# Fitting a minibinder to a cyclic nucleotide-binding domain

How does a small helical protein cover a greasy surface bordered by charges? The site on this target, a cyclic nucleotide-binding domain-containing protein from Nitrospinaceae, mixes leucines with lysine, arginine and glutamate. A binder must bury the hydrocarbon while leaving charged groups with either water or a partner. All structures and binding outcomes here are computed by a model, not measured experimentally.

Target sequence: MSSKTIKYRNGQVILKEGEETHEAYIIMTGNVIISNNGVTIASLGENEIFGELSWLQHTPRSATVTAQGDDVSLRVINSEDAERFMKHNPKALIPLLKLVAARLQSTLKKVGYNPINT

Starting binder: QPLSFFEFEKYGKSRKGVVKALEREVESAYRRVKRFAEEGASEEEVEELLRALGRLQAFRQYLLAQQ

The two are predicted to dock like this:
């Protein structure tokens, strides 16, 4: 059972898109910013999870995650613990769904699927 | 061959049809998560939702590769 906690300072990169890493993280304190190709997609706060999609998909990291503020601390969890956590805590799926929806919406806009009058 | 890529081809070849299908899947997922939060969920229900989110993510990667 991993209990490793890592602290980050404002602007530090936690996950970089394209990396072949698969750890998931729970935010213990502070906030992180999710971005793709320099475009901010979402912000996550305390008790939210990120990084779980790359182990679910067996794909490289699909977004960059950056610490927002100097009070960010994260708990590193393995893929089995992350899946078990979500199975026993379905409310944790809310921020995950928001992330997936936000990234999809951003991509659809980028490739020209959105109306011009927004 | 990514499963999500070929599955989305069945919504036709129009960009509007694909967007509509994706919006329906996102909306369906949102309703399920709200129900899970209020009423709970089985492990199988959570697994199915996670697979659905994975398919949406895979399709997003497909869209990015088309540029």
């Amino acid at each position: 059972m991993s209990s490793k906690t890592i602290k980050y300072r404002n602007g530090q990169v936690i996950l970089k898109e394209g990396e072949e890493t698969h750890e998931a993280y729970i935010i213990m304190t502070g906030n992180v910013i999710i971005s793709n190709n320099g475009v901010t997609i979402a912000s996550l706060g305390e008790n939210e999870i990120f990084g779980e999609l790359s182990w679910l998909q067996h794909t490289p990291r699909s977004a960059t995650v950056t610490a927002q503020g100097d009070d960010v601390s994260l708990r590193v969890i393995n893929s089995e613990d992350a899946e078990r956590f979500m199975k026993h805590n379905p409310k944790a799926l809310i921020p995950l769904l928001k992330l997936v929806a936000a990234r999809l919406q951003s991509t659809l806009k980028k490739v020209g699927y959105n109306p011009i009058n927004t | 061959q990514p499963l999500s890529f070929f599955e989305f081809e069945k919504y036709g070849k129009s960009r509007k049809g694909v967007v509509k299908a994706l919006e329906r899947e996102v909306e369906s997922a949102y309703r399920r998560v709200k129900r899970f939060a209020e009423e709970g969920a089985s492990e199988e229900e959570v697994e199915e939702l996670l697979r659905a989110l994975g398919r949406l993510q895979a399709f997003r990667q497909y869209l990015l590769a088309q540029q």

The 67-residue binder meets the target mainly through its second and third helices. Each trial mutates the parent sequence, meaning the best design so far.

## Trial 1: L53F

Binder Leu53, in helix 3, rests against target Leu96 and Leu97. The variant is predicted to bind about as well as the parent sequence and is not kept. Phenylalanine touches the same leucines, so the larger ring apparently adds little.

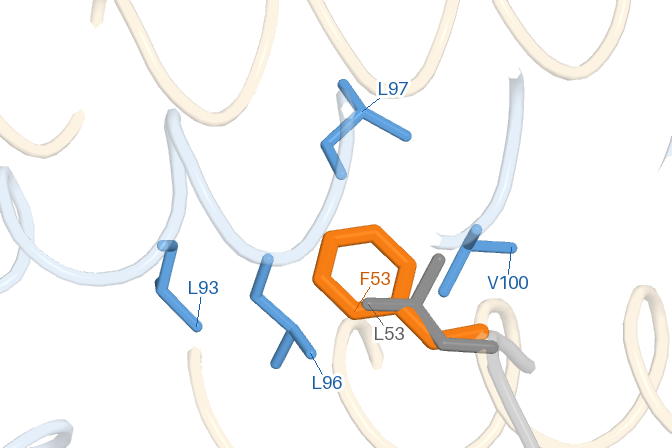
L53F beside target Leu96 and Leu97, with the old side chain gray, the new one orange and target residues blue. The close-ups each come from a single predicted structure, whose polar contacts are dashed; some don't hold up in repeat predictions, and the text doesn't count them.

## Trial 2: F36M+V46P+E47D

Binder Phe36 grazes target Pro90 and Leu93. In helix 3, Val46 contacts target Lys87 and Leu93, while Glu47 forms a salt bridge with that lysine. The variant greatly underperforms in silico, and no reliable complex emerges. Proline is a plausible culprit because it disrupts helical hydrogen bonding, but its effect is not isolated.

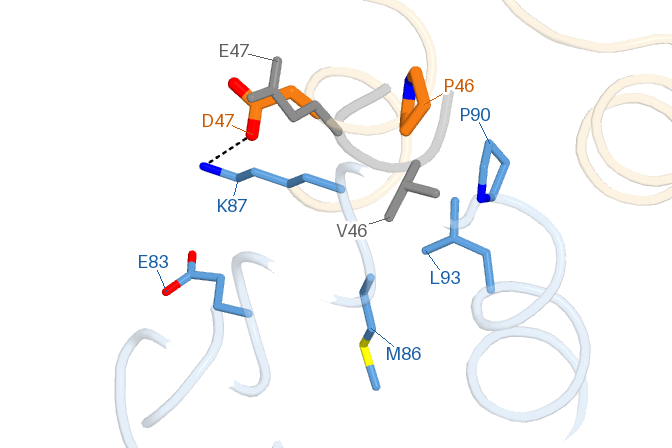
V46P+E47D near target Glu83, Lys87 and Leu93.

## Trial 3: K20R

Binder Lys20, in helix 2, has no consistent target contact. Predicted binding is essentially unchanged, and the parent sequence stays. Arginine preserves the charge and only brushes target Thr118.

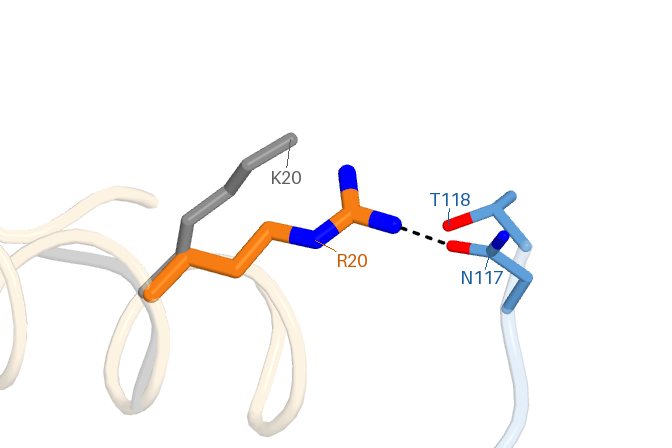
K20R near target Asn117 and Thr118.

## Trial 4: R60K

Binder Arg60, in helix 3, lies against target Arg103, Leu104 and Thr107. Despite the neighboring positive charge, it hydrogen-bonds to the Arg103 backbone and to Thr107. By the model, the variant is far less likely to bind, and its placement is uncertain. Lysine keeps the charge but may fail to reproduce the hydrogen bonding.

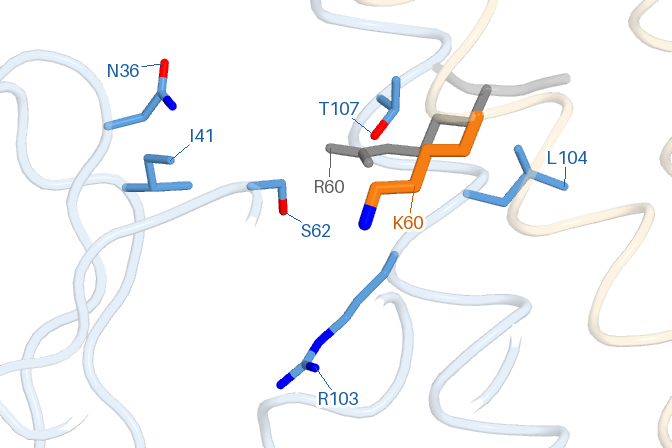
R60K with target Arg103, Leu104 and Thr107.

## Trial 5: A37Q

Binder Ala37, in helix 2, sits against target Lys91. With glutamine, the design is predicted to bind much worse. There is no dependable structure to inspect, though the space may be too tight for a long side chain.

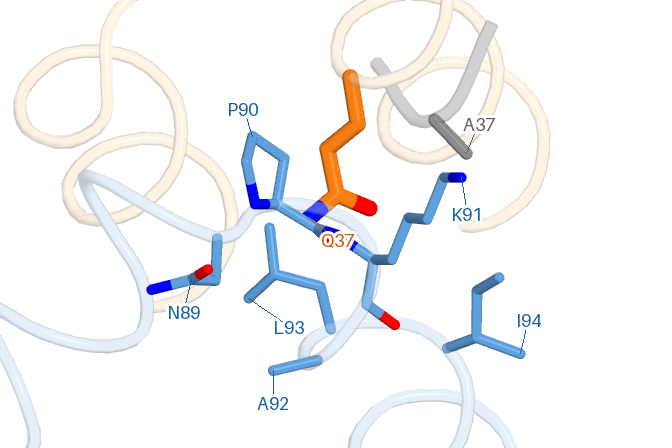
A37Q laid onto the parent sequence's pose, near target Pro90, Lys91 and Ile94.

## Trial 6: R15G+A41S+E47L

Binder Arg15 contacts target Tyr113, the binder's loop residue Ala41 has no steady partner, and its Glu47 pairs with target Lys87. This combination underperforms badly in silico, leaving the binding arrangement unresolved. Leucine cannot form the salt bridge and glycine may loosen helix 2, so either could contribute.

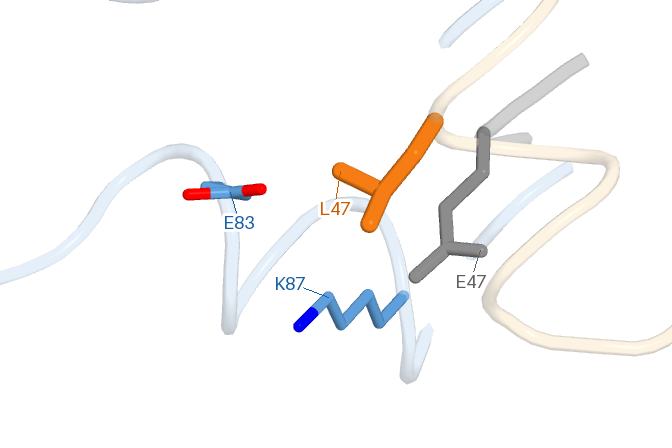
E47L with target Glu83 and Lys87.

## Trial 7: Q57S

Binder Gln57, in helix 3, hydrogen-bonds to target Arg103. The variant outperforms in silico and becomes the parent sequence. Ser57 gives up that bond and settles against target Leu53. A shorter side chain may let the helix seat more comfortably, which could outweigh a hydrogen bond.

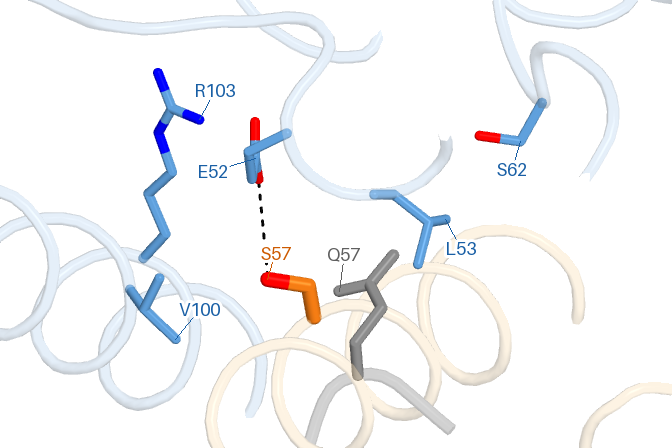
Q57S among target Glu52, Leu53 and Arg103.

## Trial 8: E23K+A29V+E43Q

Binder Glu23 skims target Pro115, while binder Ala29 and Glu43 contact target Leu97 and Lys87, respectively. Predicted binding is far worse, and the model cannot place the binder reliably. Valine may crowd the interface, or removing acids may be costly against a lysine-rich surface.

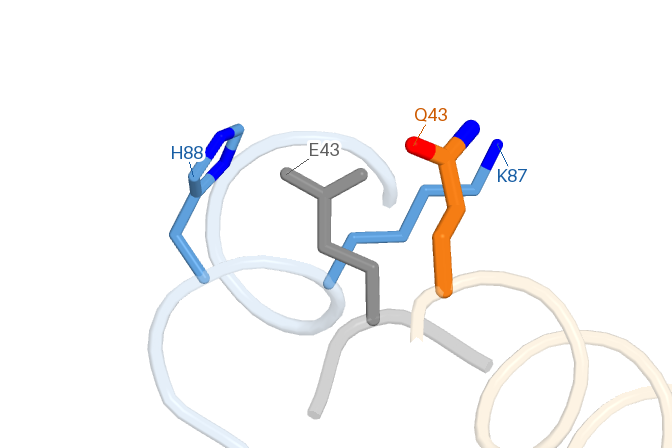
E43Q near target Lys87 and His88.

## Trial 9: Y30F

Binder Tyr30, in helix 2, leans on target Leu97 and Lys98. The variant performs comparably in silico and is set aside. Phenylalanine keeps both contacts and reaches target Ala101, suggesting that the hydroxyl is dispensable.

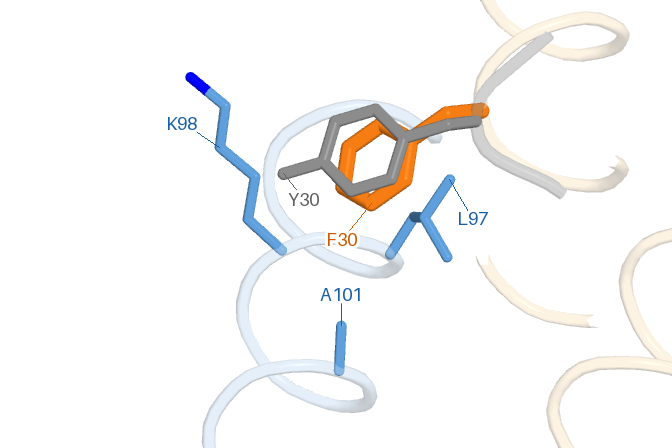
Y30F beside target Leu97, Lys98 and Ala101.

## Trial 10: E7I+A58V+R60I

Binder Glu7, in helix 1, has no regular target partner. Binder Ala58 touches target Gln57, and binder Arg60 hydrogen-bonds to target Arg103 and Thr107. The model finds this variant much less likely to bind and offers no trustworthy complex. Isoleucine's side chain cannot make those hydrogen bonds, a possible cause, although the other mutations may matter too.

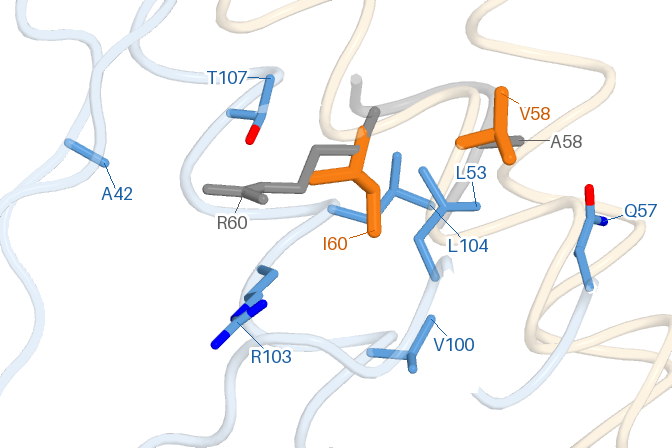
A58V+R60I near target Gln57, Arg103 and Thr107.

## Trial 11: K20R+E43D+A65I

Binder Lys20 and Ala65 lack steady contacts, while binder Glu43 meets target Lys87. The variant is predicted to bind better, and all three mutations carry forward. Arg20 remains unengaged, and Asp43 keeps the lysine contact. Ile65, late in helix 3, reaches target strand residues Asn36 and Ile41, and binder Gln61 also meets Ile41. This wider footprint may explain the gain, though I65 is not tested alone.

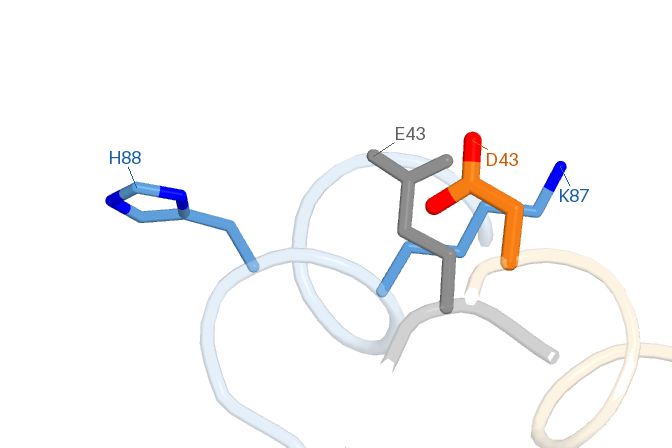
E43D beside target Lys87 and His88.

## Trial 12: A41I

In the loop between helices 2 and 3, binder Ala41 now lightly touches target Pro90. The mutant underperforms by a wide margin in silico. Ile41 presses against the proline, but contacts shift elsewhere: binder Val46 loses target Leu93, and target Ile41 exchanges binder Gln61 and Ile65 for Leu64. Bulk in the loop may displace helix 3.

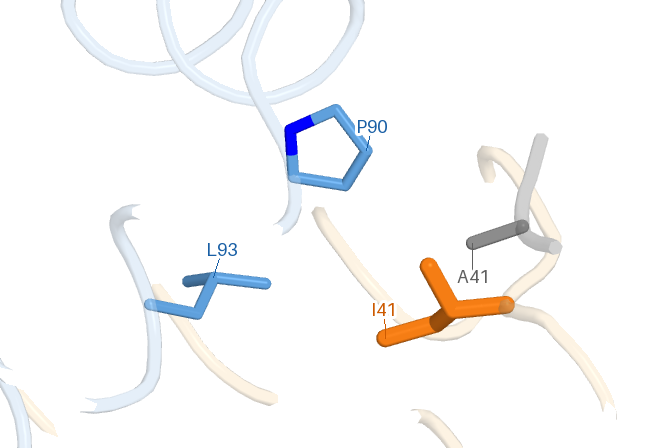
A41I with target Pro90 and Leu93.

## Trial 13: Q61M

Binder Gln61, in helix 3, contacts target Ile41 and Leu53 and hydrogen-bonds to target Ser62. Methionine makes binding more likely, by the model, and joins the parent sequence. It retains only the Leu53 contact, while target Ile41 passes from binder Ile65 to Leu64. A flexible nonpolar chain may suit this spot better than an amide, which is costly to remove from water.

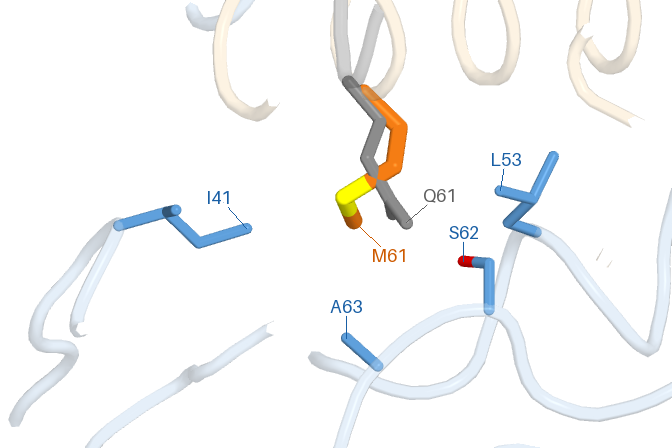
Q61M among target Ile41, Leu53, Ser62 and Ala63.

## Trial 14: L50I+L53A+I65N

Along helix 3, binder Leu50 touches target Leu56, Glu83 and Leu93; binder Leu53 meets target Leu96 and Leu97; and binder Ile65 meets target Asn36. Together the mutations make predicted binding far worse. Ile50 trades target Leu93 for Met86, Ala53 loses target Leu97, and Asn65 makes only glancing contact. Poorer coverage of the target's leucines is a likely reason, though no single mutation can be blamed.

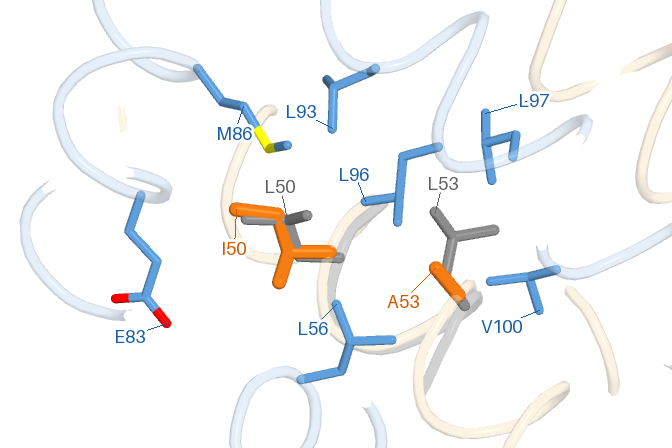
L50I+L53A facing target Met86, Leu93, Leu96 and Leu97.

## Trial 15: V19A

Binder Val19, in helix 2, lies against target Tyr113. The variant is about equally likely to bind, by the model, so valine stays. Alanine only grazes target Tyr113 and Pro115, suggesting that close packing here contributes little.

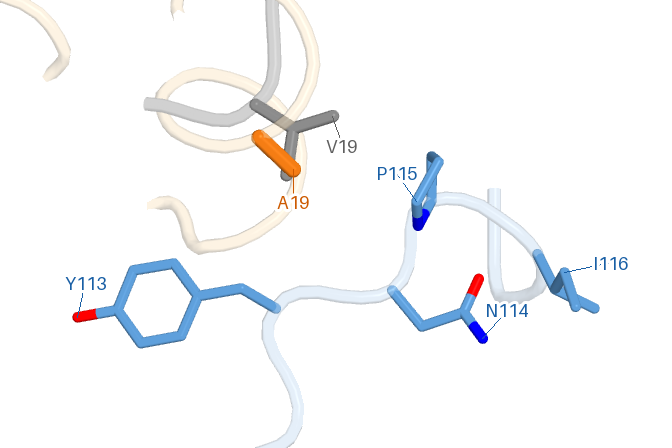
V19A near target Tyr113 and Pro115.

## Trial 16: V33A+L53I+R60D

Binder Val33 contacts target Leu93, Ile94 and Leu97, and binder Leu53 contacts target Leu96 and Leu97. Binder Arg60 hydrogen-bonds to target Thr107 but lies near the like charge of target Arg103. The variant outperforms the parent sequence in silico and replaces it.

Asp60 forms a salt bridge with target Arg103 and hydrogen-bonds to target Thr107 and the Leu104 backbone. Ile53 adds target Leu56 and Val100 to its contacts, Ala33 largely withdraws, and binder Ser57 gains a hydrogen bond to target Glu52. Turning repulsion into attraction is an appealing explanation, but repacking may contribute as well.

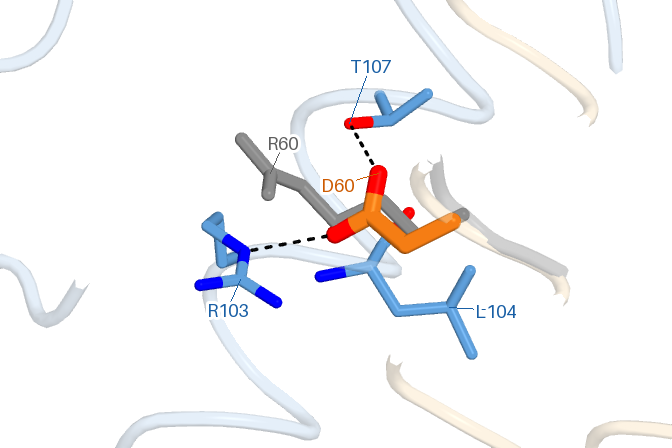
R60D with target Arg103, Leu104 and Thr107.

## Trial 17: R15P+K16E+V26I

In helix 2, binder Arg15 touches target Tyr113 and hydrogen-bonds to the backbone of target Val111 and Gly112. Binder Lys16 meets target Ile116, and binder Val26 brushes target Leu97 and Ala101. Predicted binding hardly changes, and the mutations are not retained. Pro15 keeps only the tyrosine contact, Glu16 disengages, and Ile26 rests on target Ala101. The gains and losses may cancel, or each may be minor.

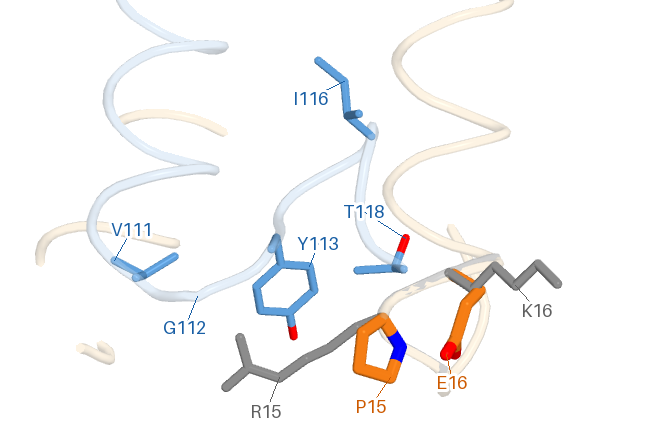
R15P+K16E near target Val111, Gly112, Tyr113 and Ile116.

## What this target wants from a binder

The best design comes from trial 16 and is predicted to bind far better than the start, with a confidently modelled interface. It carries K20R+V33A+E43D+L53I+Q57S+R60D+Q61M+A65I.

Final sequence: QPLSFFEFEKYGKSRKGVVRALEREVESAYRRAKRFAEEGASDEEVEELLRAIGRLSAFDMYLLIQQ

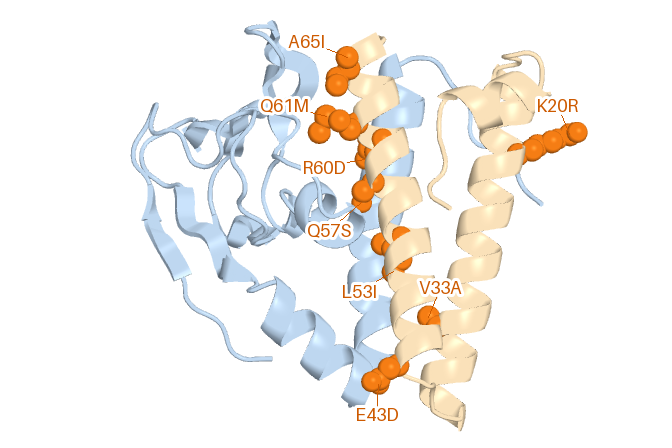
The final complex, with the target pale blue, the binder pale orange and side chains that differ from the start as orange spheres.

The predictions favor a nonpolar face on helix 3, with binder Val46, Leu49, Leu50 and Ile53 covering the patch around target Leu93, Leu96 and Leu97. Binder Leu22, Ala29 and an aromatic residue at position 30 support it from helix 2, while binder Met61, Leu64 and Ile65 extend it toward the target's strands.

They also favor matched polar partners: binder Glu47 for target Lys87, a small serine at binder position 57 for target Glu52, and binder Asp60 for target Arg103 and Thr107. The evidence for those acids comes from contacts and combined mutations.

The clearest things to avoid, by the model, are lysine at binder position 60 and larger residues such as glutamine at 37 or isoleucine at 41. Proline within helix 3 and a thinner nonpolar face also look unfavorable, although neither is tested alone.